# Nanobody design against a RecO domain protein

The target is a DNA replication/recombination mediator RecO N-terminal domain-containing protein from unclassified Verrucomicrobiota.

Target sequence: MGGEILADDITVLCRDLRGESSLYIEAFSGRLGALSLMKRISAKKTSALPDIFDDIEASLNPSSSGDLKFVGGFEIRRRRTAIASDYGAFEDAAAIAGVVRRNGRHIEDTARLSARLRRSLDAIDAGMPSPAVRLKFLYLLVRDEGYPVREDFFARLPEAEKRLFAVIVKTPSAELSDFKARSREMLEKFCRWISGATDIEE

Starting nanobody, numbered sequentially along the chain: QVQLVESGGGLVQPGGRLRLSCAASGFTISSAAMQWYRQSPGTERELVAAIYKSGGYTDYGDSVKGRFTISRDNAKTTVYLEMNSLKPEDTATYYCSAIRGPGLYWGRGTQVTVSS

Predicted starting complex, target first:
């Protein structure tokens, strides 16, 4: 019975209650990649359940068919509670998680994607400007997948916006607190370009 | 397997018009971002126009806005650049390019010269 899998690098991307007794989870592991998980819920247990943006450690049991795995034991290694206290931060964190959920099966370097996902969620949880964090995450993802960000998106920007984009992607997010609104505007332009020029599902 | 072949360049007087064509093969152009770039000797290539797959929106370099129009004919697998009110500063080699998957592809270019 060598079916049990132990993983300590799982990040929860979304969850959904299924009926009265089951929690469906989509997650991402640096070692295992994209995961579809089911956790049985007991009305008698008082322990916390995995939630969106958590990092967890878990034992996983494969199903008899398909990709679904059943969660046995788990531990919440990191809960990013501050994300929920700001609507814009929550939206940007959810957008980052959504990009990983929609694209993660097609990305070869899962360890790198997981590390970037966790760093981005940590930055947002720490109160860094979430539009800048999201823009950096998307920039790195799209560049690493080989898309011509410099040759197409960046090349078309007006000179002032070229400088803005360069500052946002090169400067540590902690130093970008005054750039939140301008980062949002640039992010919207970049997301439009991603949708039109790439196969990344933003 | 992806091939892009430009045509329609030539010599034209200032104020004149040209239509460039880019014949594409090896892929479906409606599912790709298609672009025109230009380059003069000693300069970097610059974007002239782009037509994108999502919603089919277009974009133009500032120096050609209002004078140039990009379009595509999916049945002929061809992208066009209509160039009006041409100026000497439009003199360049014009390249068709495509973004398809993570690939960026280029044609060989066609020369446009605007001179009295």

All structures are computed, and whether binding goes up or down is a prediction that no measurement has confirmed.

## CDR3 and the target loop around Y147

Trial 1, S54R+D59N+I99V+G101K, is a poorer predicted binder than the starting design, which remains the baseline. In that design, binder D59 forms a salt bridge with target R156, and binder I99 rests against target Y147, P148, D152 and A197. Asparagine removes the charge and valine shortens the hydrophobic side chain. Either could matter, but the variant has no reliable pose and the substitutions cannot be separated.

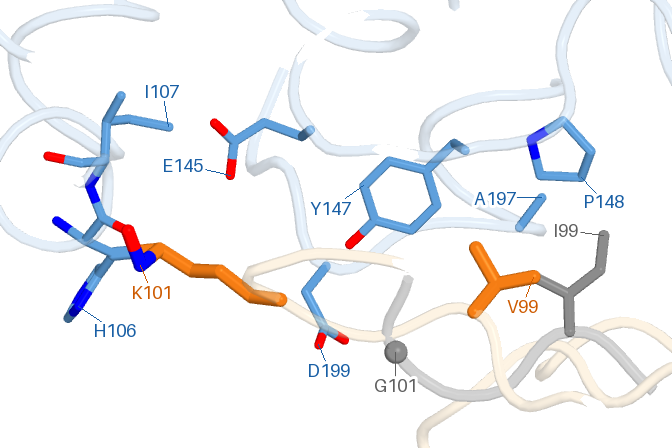
I99V and G101K near target E145, Y147, P148, A197 and D199, with old side chains in gray, new ones in orange and target residues in blue. Each close-up shows one of several predicted models, with close polar atoms joined by dashes; only those that persist from model to model count as bonds in the text.

Trial 2 makes Q35H+P102V and also gives a poorer predicted binder. Binder Q35, in CDR1, only grazes target D152 and R156, while P102, in CDR3, lies against target G146 and Y147. Replacing proline may loosen the loop, and histidine changes the hydrogen-bonding geometry at position 35, but the modelled complex is too uncertain to show either effect.

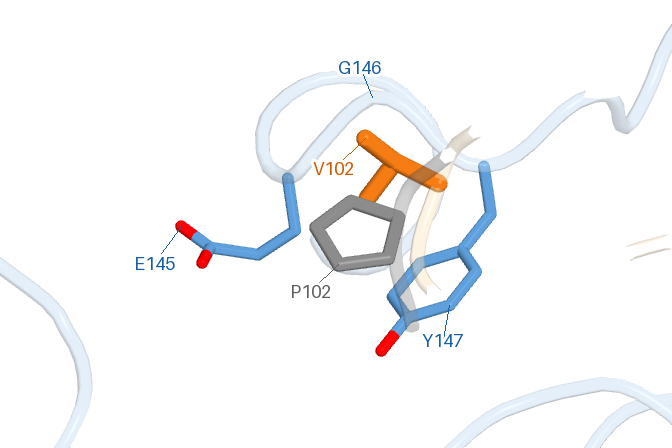
P102V beside target E145, G146 and Y147.

With P102K alone, trial 3 is a better predicted binder and becomes the baseline. The lysine keeps the contacts with target G146 and Y147 and reaches E145, packing against it, hydrogen bonding to its backbone and forming a salt bridge. A long side chain with a positive tip appears well matched to this acidic site. Elsewhere, binder Q35 gains a hydrogen bond to target D152 and I99 meets target W193, while binder Y52 loses contact with target A197.

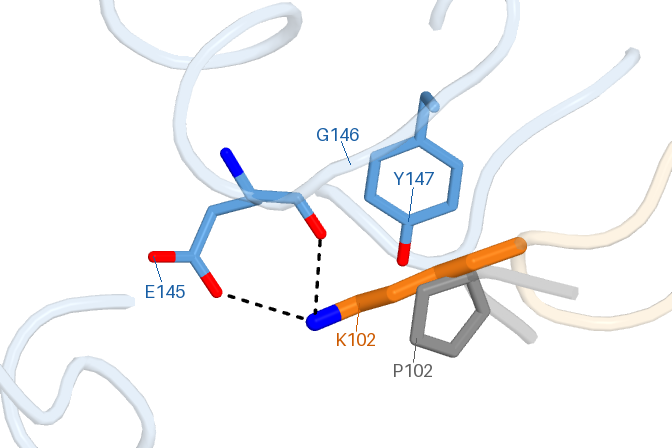
P102K with target E145, G146 and Y147.

Trial 4, Y57F+I99L+G101S+L104T, is a much poorer predicted binder. In the baseline, binder Y57 leans on target R192, I99 sits among target P148, D152, W193 and A197, and L104 covers target P148 and E151. Threonine offers less hydrophobic surface than leucine, and serine restricts the backbone more than glycine. Without a dependable pose, no single substitution can be blamed.

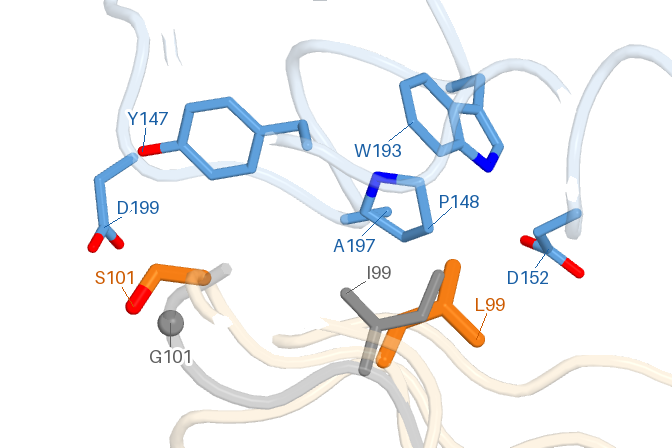
I99L and G101S, laid onto the earlier design's pose, near target Y147, P148, D152, W193, A197 and D199.

The combination in trial 5, A33L+R100D+G101R+K102P, likewise yields a far poorer predicted binder. Restoring proline removes the charge that pairs with target E145, a likely cost given trial 3. The variant also enlarges binder residue 33 beside target A197 and rearranges the charges along CDR3. It cannot be placed reliably on the target, so those effects are unresolved.

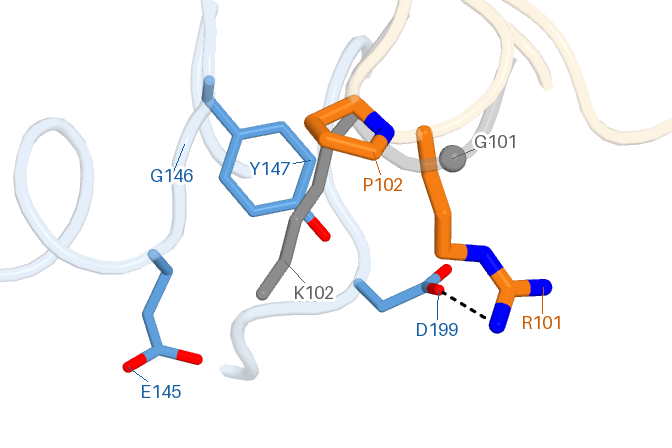
K102P and G101R near target E145, G146, Y147 and D199.

Trial 6 introduces S31K+G101K, and the result is a poorer predicted binder. Binder K31 only brushes target D199, but K101 packs against target E145 and Y147 and forms a salt bridge with E145. Meanwhile, binder Q35 loses a hydrogen bond to target R156, and binder Y57 and I99 lose their packing against target R192 and W193, respectively. The new charge pair may come at the expense of the fit elsewhere.

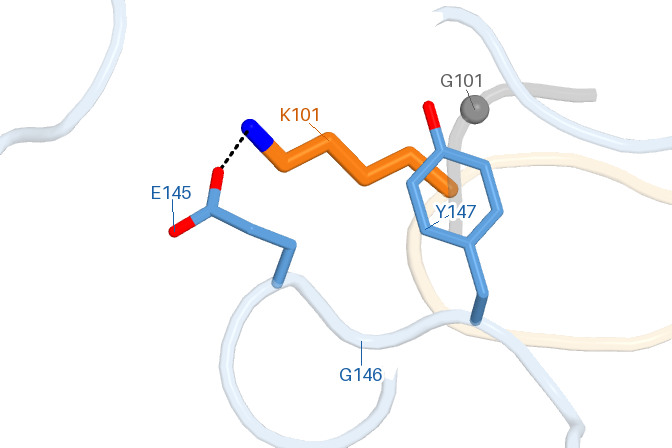
G101K near target E145, G146 and Y147, with the old binder laid onto the new pose.

## The lysines facing target D199 and E145

K53T, the only substitution in trial 7, makes a much poorer predicted binder. Binder K53, in CDR2, packs against target G196 and shares a backbone-to-backbone hydrogen bond with it. It also hydrogen bonds to the backbone of target T198 and forms a salt bridge with D199. Threonine could in principle keep the bond between backbones, but it lacks lysine's reach and charge, which probably explains why no clear pose emerges.

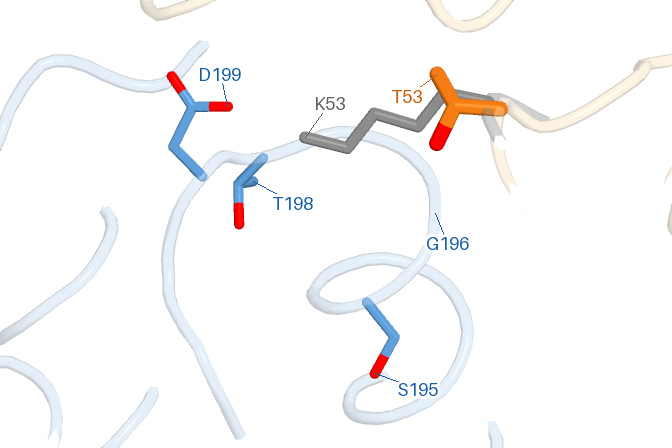
K53T, laid onto the earlier design's pose, beside target S195, G196, T198 and D199.

Trial 8 tests K102N, which is also a far poorer predicted binder. Asparagine can donate hydrogen bonds, but it is short and neutral and cannot replace the salt bridge to target E145. Its binding mode is uncertain. Together with trial 3, this suggests that polarity alone is not enough at binder position 102.

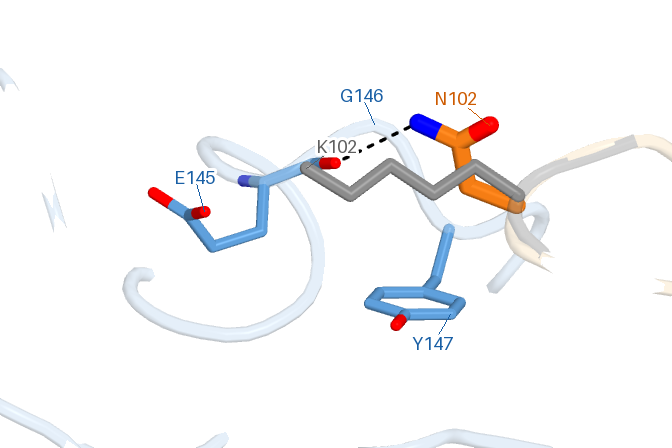
K102N beside target E145, G146 and Y147.

## CDR1 and CDR2 against the target's helices

Trial 9, A33L+S54G, is a better predicted binder, and both substitutions enter the baseline. Binder L33 contacts target A197 as alanine did, but with more nonpolar surface to offer. Neither serine nor glycine at binder position 54 holds a steady contact, although glycine may let CDR2 settle differently, and binder Y52 now reaches target R192. The credit belongs to the pair. The result also shows that A33L, present in trial 5, is not harmful in every setting.

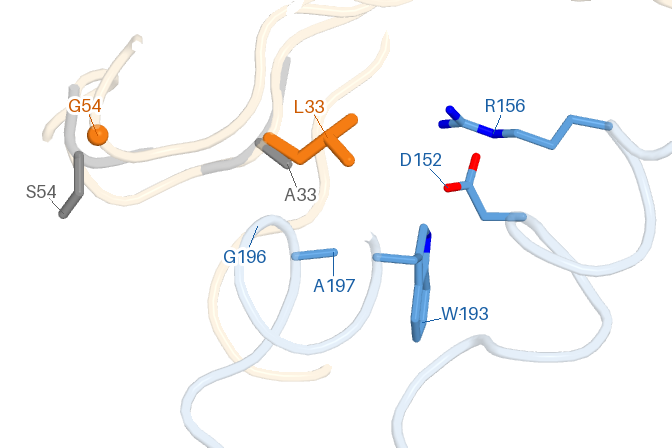
A33L and S54G, with target D152, R156, W193, G196 and A197.

In trial 10, Q35G+A50L+K53Y+D59L produces a much poorer predicted binder. It removes the binder side chains that hydrogen bond to target D152 and R156 (Q35), pair with target D199 (K53) and pair with target R156 (D59). It also adds bulk at binder position 50, near R156. No convincing pose remains, plausibly because these charged target residues lose their polar partners.

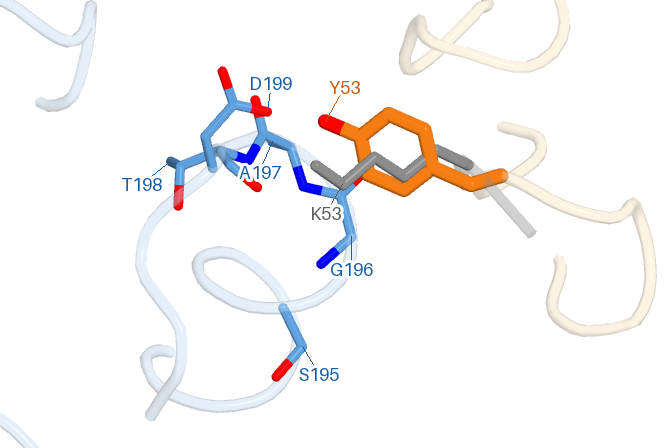
K53Y, laid onto the earlier design's pose, beside target S195, G196, A197, T198 and D199.

Trial 11, Y57E, is neither a better nor a poorer predicted binder, so the baseline keeps tyrosine. Binder Y57 has no steady contact at this stage, whereas glutamate forms a salt bridge with target R192, as binder D59 now does too. Binder Y52, however, stops packing against that arginine. The changes may cancel, and salt bridges near solvent often gain little because both partners must shed water.

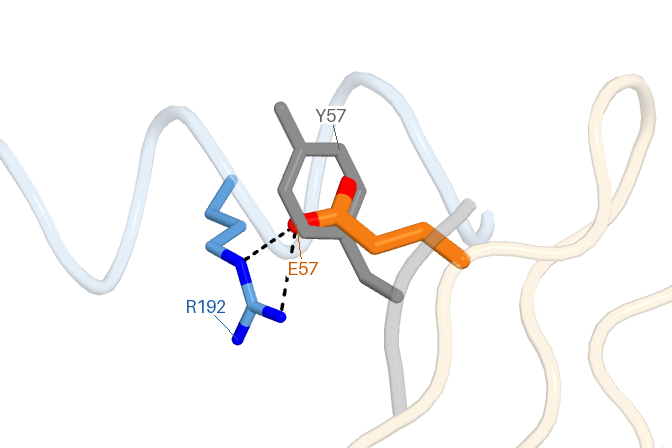
Y57E with target R192.

Q35F+Y52L, in trial 12, is a far poorer predicted binder. Binder Y52 hydrogen bonds to target R156 and lies against R192, W193 and G196, and leucine has neither its hydroxyl nor its broad ring. Phenylalanine at position 35 cannot make glutamine's hydrogen bonds to target D152 and R156. Both are plausible costs, but the pose is unresolved and neither is tested alone.

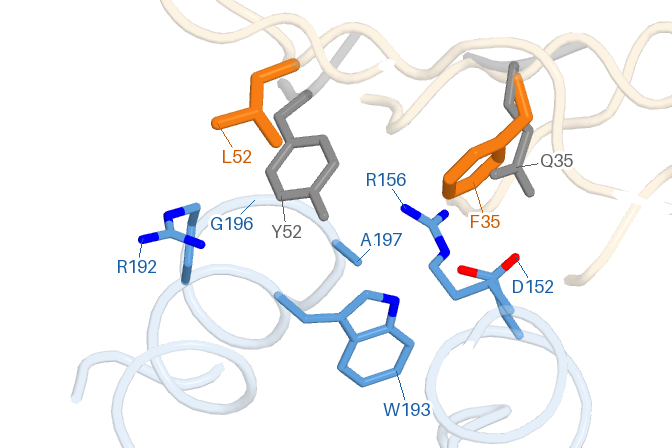
Y52L and Q35F, laid onto the earlier design's pose, near target D152, R156, R192, W193, G196 and A197.

## Charge pairs across the interface

Trial 13 combines K53Q+K102H and gives a much poorer predicted binder, with no well-defined complex. Glutamine keeps some of lysine's length but has no charge for target D199. Histidine is shorter than lysine and mostly neutral at physiological pH, so it is a doubtful partner for target E145. The outcome agrees with the single substitutions in trials 7 and 8.

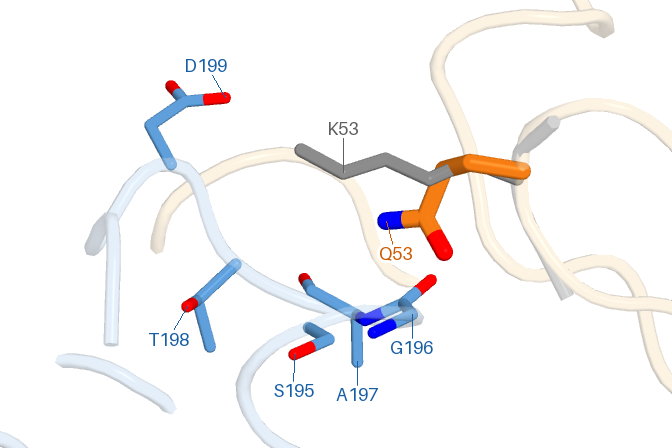
K53Q, laid onto the earlier design's pose, beside target S195, G196, A197, T198 and D199.

Trial 14, Q35P+K53S+K102T+L104Y, is again a far poorer predicted binder. Both binder lysines give way to short, neutral side chains. Proline removes the hydrogen bonds of Q35 and may disturb its strand, while tyrosine adds bulk against target P148 and E151. The placement is unreliable, and because losing the lysines could account for the result, it says little about Y104.

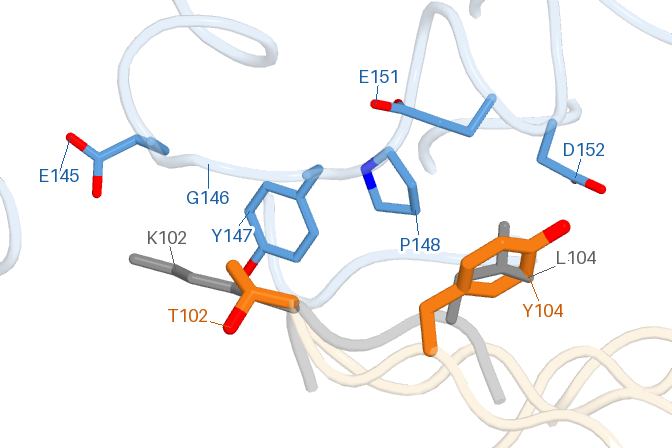
K102T and L104Y, laid onto the earlier design's pose, near target E145, G146, Y147, P148, E151 and D152.

D59T+G101L makes trial 15 a much poorer predicted binder. Threonine cannot keep the salt bridge from binder position 59 to target R156. Leucine puts a bulky side chain where glycine only skims target Y147, A197 and D199, and may crowd the site or strain CDR3. With no trustworthy pose, both explanations remain open.

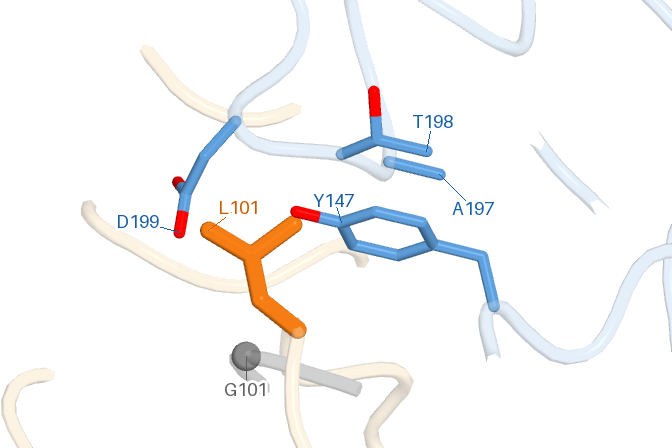
G101L, laid onto the earlier design's pose, near target Y147, A197, T198 and D199.

## The surface around target W193 and A197

Trial 16 pairs Y52D+I99V and is a far poorer predicted binder. Both substitutions shrink binder side chains that touch target W193. Aspartate might attract target R156, but it gives up the aromatic surface and brings a negative charge near target D152. Valine probably fills less of the space between target P148 and A197. These are inferences from the baseline, since the variant's pose is uncertain.

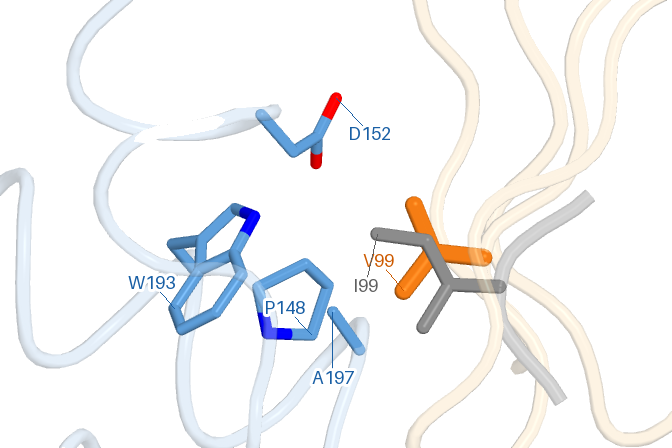
I99V among target P148, D152, W193 and A197.

Trial 17, I29V+Y57E+I99L+R100W, is a better predicted binder and is carried forward whole. Binder L99 meets the same target residues as isoleucine (P148, D152, W193 and A197), and E57 packs against target R192. Binder V29 and W100, like the residues they replace, make no lasting contact. Binder Y37 loses its hydrogen bond to target D152, Y52 its packing against R192, and D59 its salt bridge with R156.

These contacts do not explain the gain. Since Y57E alone was neutral, the other substitutions probably contribute, perhaps through a closer fit at position 99 or a change in loop shape.

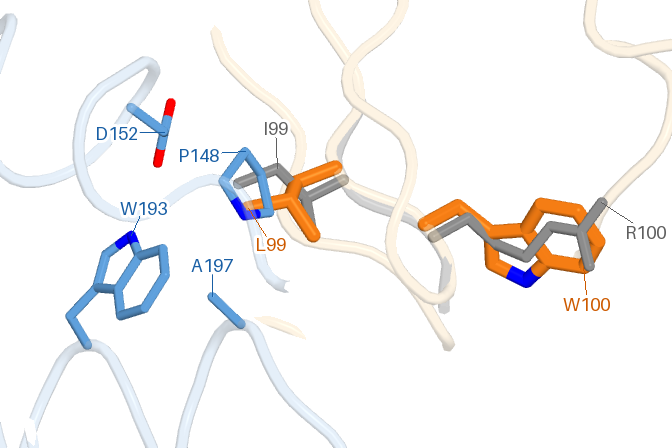
I99L and R100W, with target P148, D152, W193 and A197.

Trial 18 makes G101R alone, giving a poorer predicted binder, so glycine stays. Like glycine, the arginine only grazes target Y147 and A197, and it finds no acidic partner. The contacts offer no clear cause, though CDR3 may need glycine's backbone freedom here.

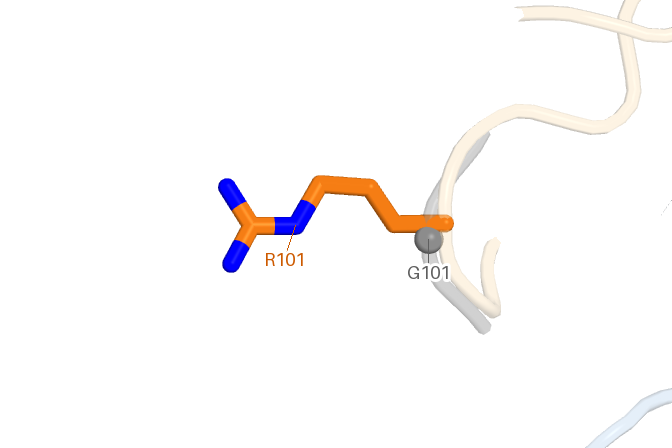
G101R, with no target residue close enough to be drawn.

## The resulting design

The best design is that of trial 17, which carries I29V+A33L+S54G+Y57E+I99L+R100W+K102 in place of the original proline. It is a much better predicted binder than the starting nanobody, and its interface is modelled with confidence.

Final sequence: QVQLVESGGGLVQPGGRLRLSCAASGFTVSSALMQWYRQSPGTERELVAAIYKGGGETDYGDSVKGRFTISRDNAKTTVYLEMNSLKPEDTATYYCSALWGKGLYWGRGTQVTVSS

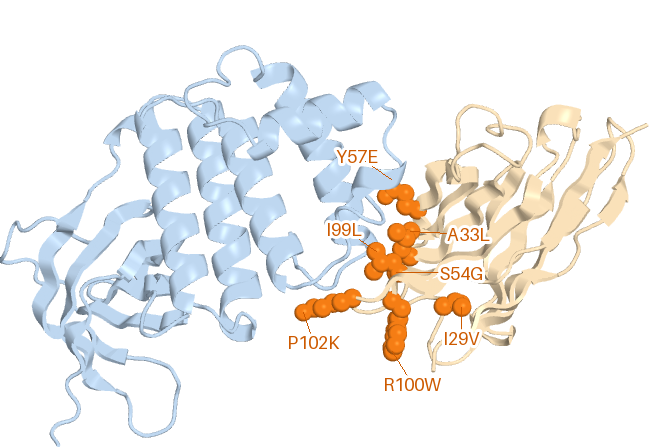
The whole final complex, with the target in pale blue, the binder in pale orange and side chains that differ from the start as orange spheres.

## What this target wants from a binder

The predictions favor long, positively charged side chains at binder positions 53 and 102. K53 serves target G196, T198 and D199, and K102 serves target E145, G146 and Y147. These are the best-supported requirements, because replacing either lysine alone with a shorter, neutral residue sharply weakens predicted binding.

Between them, the models favor nonpolar packing around target P148, W193 and A197, supplied by binder L33, L99 and the ring of Y52. The charged target residues nearby appear to suit neutral hydrogen-bonding partners, with binder Y52 bonding to R156 and Q35 to D152. Binder L47, E57 and L104 add packing against target R156, R192 and E151, respectively. Support for these choices comes mostly from modelled contacts and combined substitutions, so it is less direct.

The predictions also favor glycine at binder position 101, since every variant that replaces it fares worse, though only arginine is tested alone. They argue against shrinking residues 52 and 99 together, and against adding charge simply to form another salt bridge. The new pairs with target E145 in trial 6 and R192 in trial 11 bring no net predicted gain, and both coincide with lost packing elsewhere.